Scientist: The target is an acyl carrier protein from an unclassified Streptomyces.

Target sequence: MMDDLRTNTPEQGVDQAYAREVVLRVVAAYAPDGSGGITPATVLEEELGYNSLRLVELSFAIEELFGLGSPGTTHLPPIETVAQLQDFVAATVAAGTSEPPTPEAVEDALARV

Starting binder: GDIFEEARRRAEKYASGALKYIKPGDDYDDVLDAILDRVRREDEDGDDDDEIMEEIRDALEDEFEDVIEERAEEEAA

In silico complex, binder last:
């Protein structure tokens, strides 16, 4: 049996990389204390100043961009680090349970922050 | 099936993502507003009237009060 990794498809790998980039941009836009030096290891509350409201708003922004979190679909899991969010979103793209947003949708969402 | 049951069902689904971030002592009014804004954005056809929206808000408030109280009791113990 062939045990393919979900990231072996070139088009899926591009979509996953794009999804991770979008997550990083949205995290930066919602960061109350500024966004210098964000890495996958960055802890949202401790290092970027996220509070409960901003975590909810971030979660909603990501869910809406990727078509998640509506009644009848998948919500984000509890998130502490940028990597946790990136990994989850990229996995939903790879599984086909979400779709990466258009660049235009991303720019519109960021303009509303 | 009635408006009350529908509102509670929807409130539970909308709140589940937000509840994981709520801490004892939080002022959750802004979080409720964020949830209701999302409900409105998802209602592109305008099917949700003021009555159902009000029932959803009430159900969300009840849900959040229960969770906040439970977490405050756990912290005090």
């Amino acid at each position: 049996m062939m045990d393919d990794l979900r990231t072996n498809t070139p088009e899926q790998g591009v979509d996953q990389a794009y999804a991770r980039e979008v997550v990083l941009r949205v995290v930066a836009a919602y960061a109350p204390d500024g966004s210098g030096g964000i890495t996958p290891a960055t802890v949202l509350e401790e290092e970027l100043g996220y509070n409960s409201l901003r975590l909810v708003e971030l979660s909603f922004a990501i869910e809406e961009l990727f078509g998640l979190g509506s009644p009848g679909t998948t919500h984000l899991p509890p998130i502490e680090t940028v990597a946790q969010l990136q990994d989850f979103v990229a996995a939903t793209v790879a599984a086909g349970t979400s779709e990466p947003p258009t660049p235009e949708a991303v720019e519109d969402a960021l303009a509303r922050v | 099936g009635d408006i009350f049951e529908e509102a509670r069902r929807r409130a539970e689904k909308y709140a589940s993502g937000a509840l994981k971030y709520i801490k004892p002592g939080d002022d959750y009014d802004d979080v409720l507003d964020a949830i209701l804004d999302r409900v409105r954005r998802e209602d592109e056809d305008g099917d949700d009237d003021d009555e159902i929206m009000e029932e959803i808000r009430d159900a969300l408030e009840d849900e959040f009060e229960d969770v906040i109280e439970e977490r405050a009791e756990e912290e005090a113990a």

Colleague: All structures and binding effects discussed here are computed, not measured.

Scientist: What does the binder mutation R38I do in the first trial?

Colleague: It is predicted to impair binding severely. R38, in the binder's second helix, forms salt bridges with target E63 and E64, hydrogen-bonds to the backbone of target L68 and rests against target F60. Isoleucine keeps only the F60 contact, so the lost polar interactions probably explain the drop. The starting design remains the parent, our best so far.

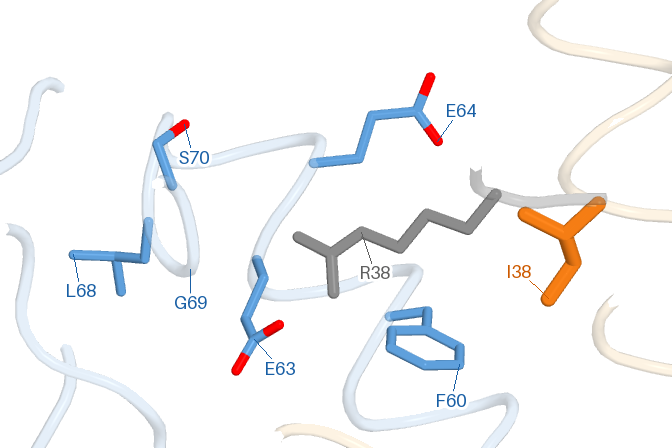
R38I with target F60, E63, E64 and L68, showing the old side chain in gray, the new one in orange and target residues in blue. Only one of the repeated predictions is pictured each time, with dashes for its possible hydrogen bonds; the description keeps to bonds found in a majority of the models.

Scientist: What about S16E, in the first helix?

Colleague: Predicted affinity increases, and this becomes the parent. The local contacts don't explain why: serine hydrogen-bonds to target H75, whereas glutamate only grazes it. Elsewhere, binder R9 and R10 now meet target P71, though binder Y14 leaves it and some hydrogen bonds disappear. A resettling of the helix may be responsible.

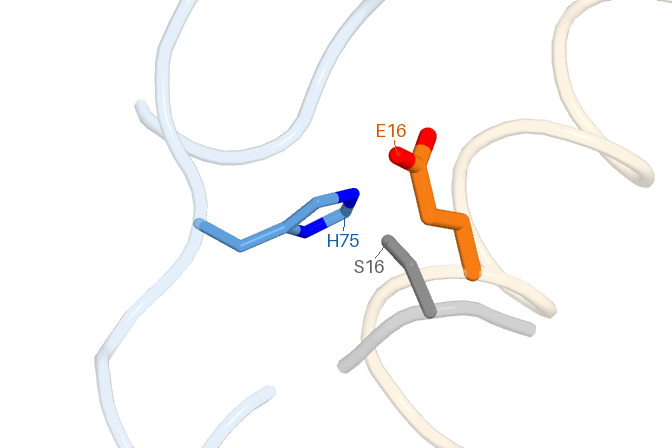
S16E beside target H75.

Scientist: And K13S/G17T, in the same helix?

Colleague: The pair is predicted to improve binding and is carried forward. K13 lies along the target loop containing G69, S70, P71 and H75. The shorter serine stays against that loop and adds hydrogen bonds to the G69 backbone and to H75. Where glycine offered almost no contact, T17 packs against target F60 and hydrogen-bonds to target E63. Both small hydroxyl side chains look well suited, but their contributions can't be separated.

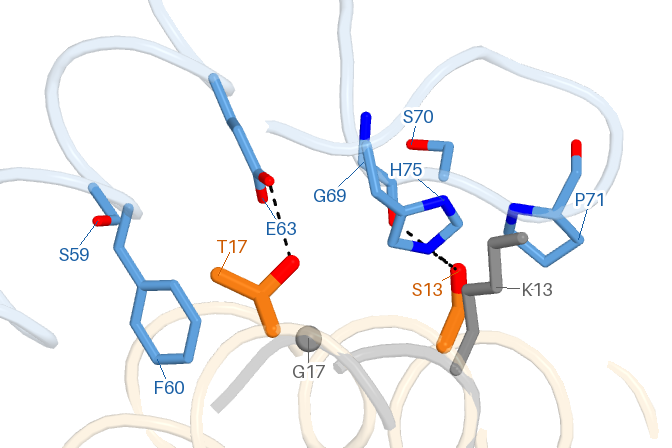
K13S/G17T with target F60, E63, G69, S70, P71 and H75.

Scientist: How does A34L/R41H, in the second helix, compare?

Colleague: It is a much poorer predicted binder, so the parent stays. Alanine touches target F60, and leucine reaches target E57 as well. But histidine gives up R41's salt bridge to target E64 and finds no steady partner, while binder R38 loses its bridge to target E63. Weaker charge pairing is a plausible cause, although this trial alone can't assign blame.

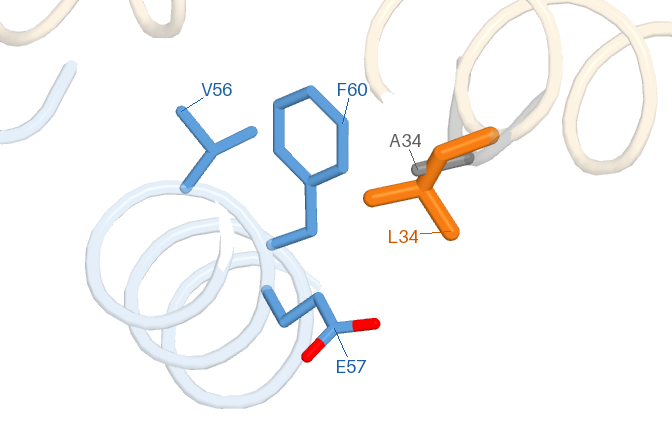
A34L with target V56, E57 and F60.

Scientist: What happens with E16T/K20Y, in the first helix?

Colleague: Predicted affinity is essentially unchanged, and neither mutation is kept. Threonine leans on target H75, as glutamate does in the parent. Tyrosine trades K20's hydrogen bond to the target L76 backbone for packing on target P77, while retaining the contact with P78. Those effects may cancel.

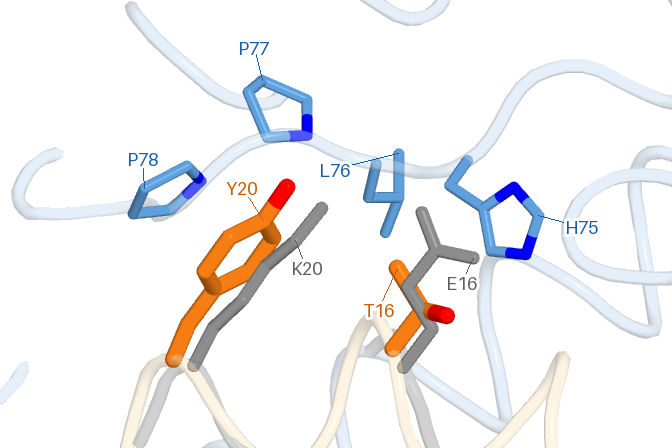
E16T/K20Y with target H75, L76, P77 and P78.

Scientist: And A34L by itself?

Colleague: It ranks level with the parent and isn't adopted. Leucine extends alanine's F60 contact across target L53, V56 and E57, a largely hydrophobic surface, with no evident benefit. That points to R41H, alone or in combination, as the source of the earlier pair's large drop.

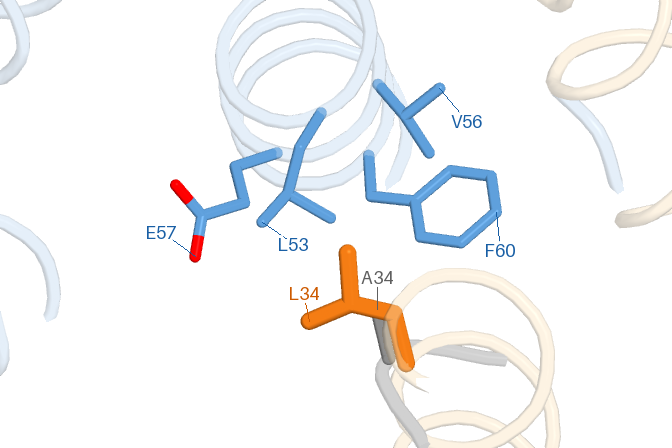
A34L with target L53, V56, E57 and F60.

Scientist: What does R38Q do?

Colleague: Predicted affinity decreases sharply, and the parent keeps arginine. Glutamine still touches target F60 and hydrogen-bonds to target E64, but the salt bridges and the bond to the L68 backbone are gone. With isoleucine also faring badly, this site seems to need arginine's charge and reach.

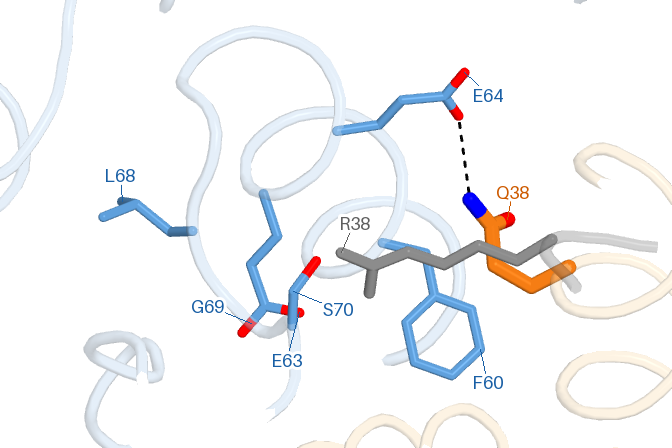
R38Q with target F60, E63, E64 and L68.

Scientist: How about A34L/D48V?

Colleague: This is a better predicted binder and becomes the parent. Leucine again spreads over target L53, V56, E57 and F60, and binder A18 gains a contact with F60. Position 48, in a binder loop, has no steady target contact as either aspartate or valine. Since A34L alone was neutral, D48V appears to matter, perhaps only alongside leucine. Removing a negative charge might help against an acidic target, but no contact at position 48 accounts for the gain.

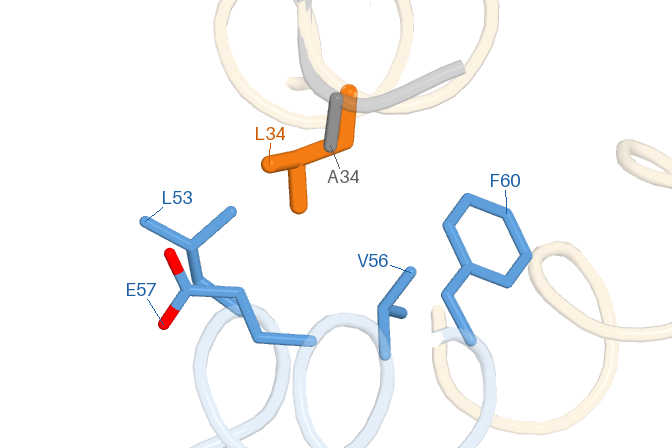
A34L, from the A34L/D48V trial, with target L53, V56, E57 and F60.

Scientist: What does R38Q do in this parent?

Colleague: It is predicted to impair binding and is set aside. Glutamine hydrogen-bonds to target E64 but loses arginine's salt bridges, its bond to the target L68 backbone and, this time, its packing on target F60. The preference for arginine carries over.

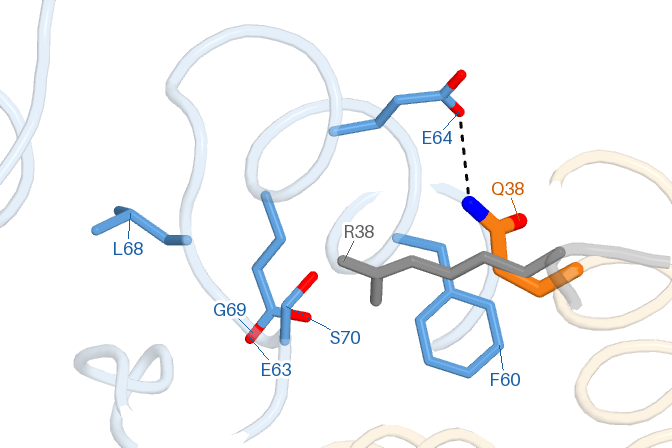
R38Q with target F60, E63, E64 and L68.

Scientist: And D30S, in the second helix?

Colleague: There is no appreciable change in predicted affinity, so aspartate stays. Both side chains touch target L53, a contact that has no obvious use for a charge.

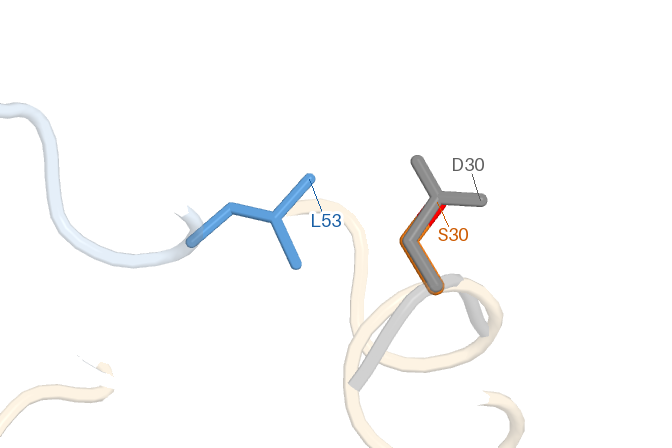
D30S beside target L53.

Scientist: What comes of Y21F, in the first helix?

Colleague: The variant ranks about the same, and tyrosine is retained. Both rings pack against target L55, V56 and P78, and the binder backbone hydrogen-bonds to target S52 either way. Phenylalanine loses the hydroxyl's bond to the target I79 backbone but adds packing on I79 and S59. The ring seems to matter more than the hydroxyl.

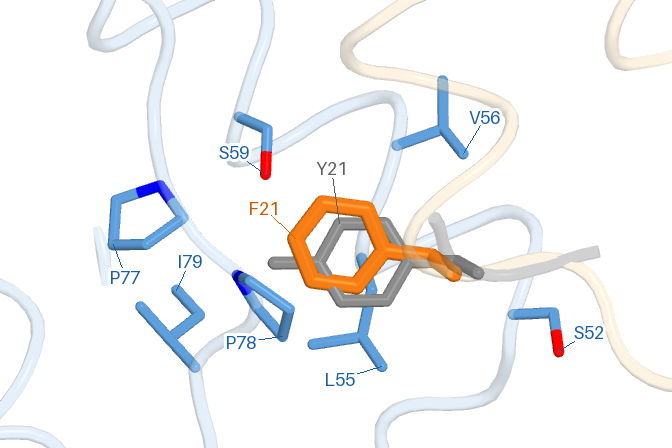
Y21F with target S52, L55, V56, S59, P78 and I79.

Scientist: How does R10W fare, earlier in that helix?

Colleague: Predicted binding holds steady, and the parent is unchanged. Aromatic rings often stack well on proline, but here tryptophan simply takes over arginine's contact with target P71 and gains no new partner.

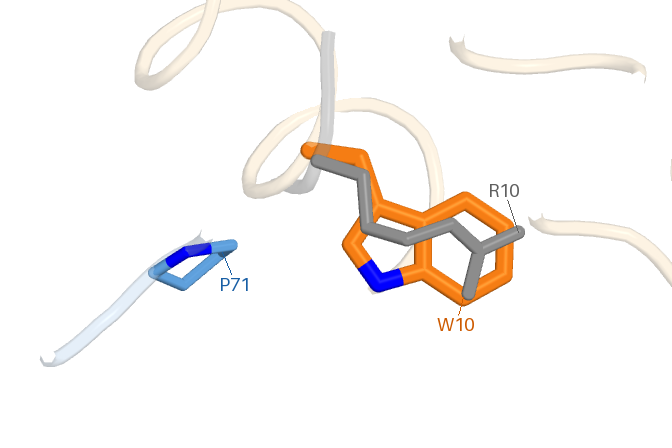
R10W beside target P71.

Scientist: And R10W/D49S?

Colleague: That pair also ties with the parent and isn't kept. Tryptophan again meets target P71, while binder loop position 49 makes no lasting target contact before or after. Removing an aspartate from this loop evidently doesn't guarantee a gain.

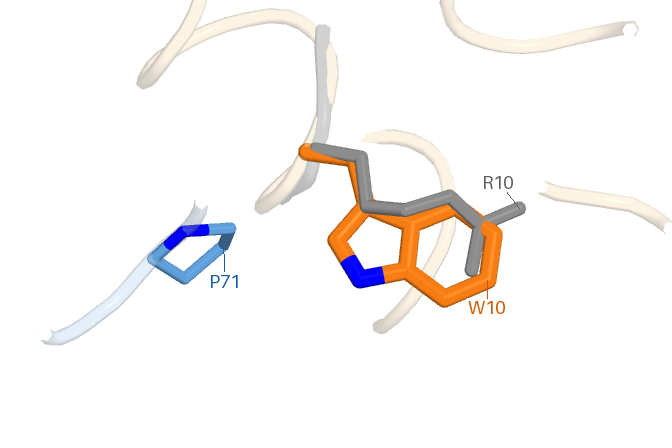
R10W, from the R10W/D49S trial, beside target P71.

Scientist: What about E42Y, in the second helix?

Colleague: It makes no real difference to predicted affinity, so glutamate remains. E42 only brushes target S70, and tyrosine finds no stable contact. There seems little to lose or gain at this edge of the interface.

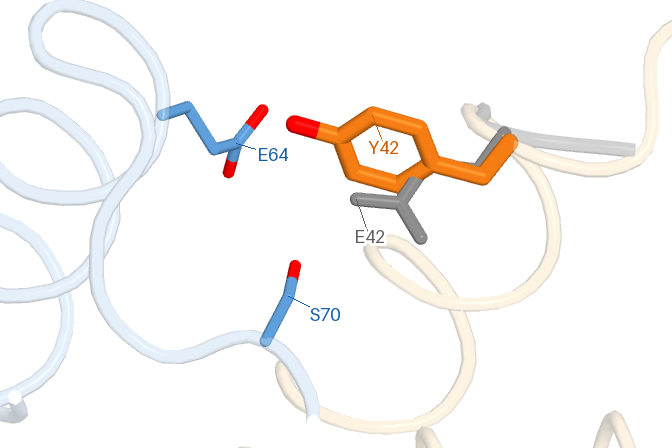
E42Y with target E64 and S70.

Scientist: What is the effect of Y14K/R38Q?

Colleague: It ranks lower, and the parent stands. In the first helix, Y14 packs on target F60 and G69; lysine keeps F60, lets go of G69 and forms a salt bridge with target E63. Glutamine again reduces R38's network to a hydrogen bond with target E64. R38Q alone also ranked lower, so a positive charge supplied from position 14 apparently doesn't replace the arginine.

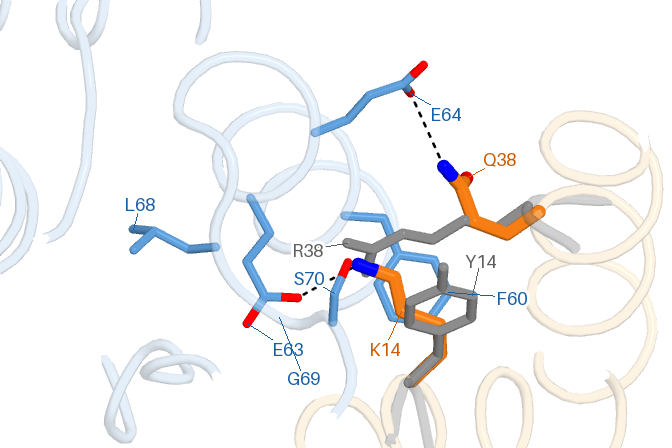
Y14K/R38Q with target F60, E63, E64, L68 and G69.

Scientist: And I35V, in the second helix?

Colleague: Predicted affinity stays about where it was, and isoleucine is kept. Valine is smaller but still reaches target F60, so either branched hydrophobic side chain appears adequate.

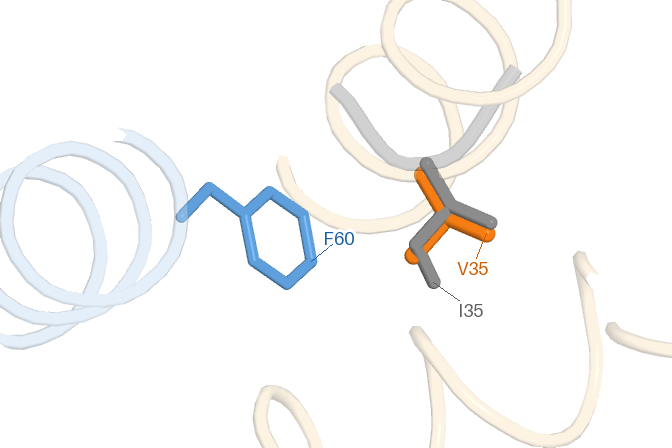
I35V beside target F60.

Scientist: Which design is best overall?

Colleague: The one carrying K13S/S16E/G17T/A34L/D48V. It is a far better predicted binder than the start, and its interface is modelled with confidence.

Final binder: GDIFEEARRRAESYAETALKYIKPGDDYDDVLDLILDRVRREDEDGDVDDEIMEEIRDALEDEFEDVIEERAEEEAA

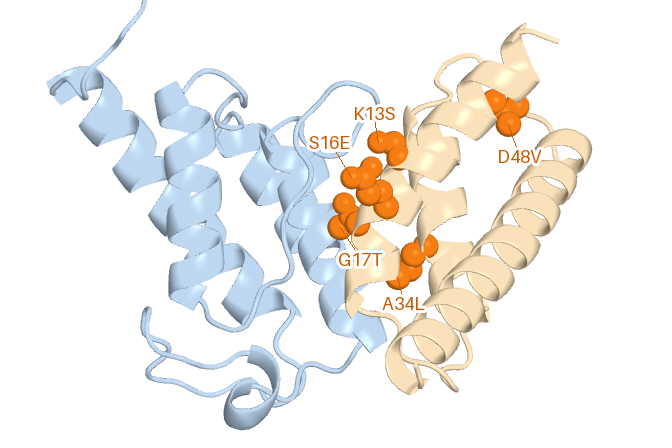
The final complex, with the target in pale blue, the binder in pale orange and side chains that differ from the start as orange spheres.

Scientist: So what does this target want from a binder?

Colleague: The predictions most clearly favor positive charge facing target E63 and E64. Binder R38 supplies it while also bonding to the target L68 backbone, and R41 probably helps at E64.

They also favor covering the target's hydrophobic patch around L53, L55, V56 and F60. Binder Y14, A18 and L34 lie there, along with a branched side chain at 35 and an aromatic ring at 21, which reaches target P78 too. Small hydroxyl residues at binder positions 13 and 17, favored as a pair, hydrogen-bond to the target's G69 to H75 loop and to E63. Glutamate at 16 and valine at 48, the latter together with L34, are favored for less clear reasons.

Binder positions 10, 30, 42 and 49 tolerate the changes tried, and added bulk alone brings no predicted gain. The main thing to avoid is replacing R38, and probably R41, with a shorter, uncharged side chain.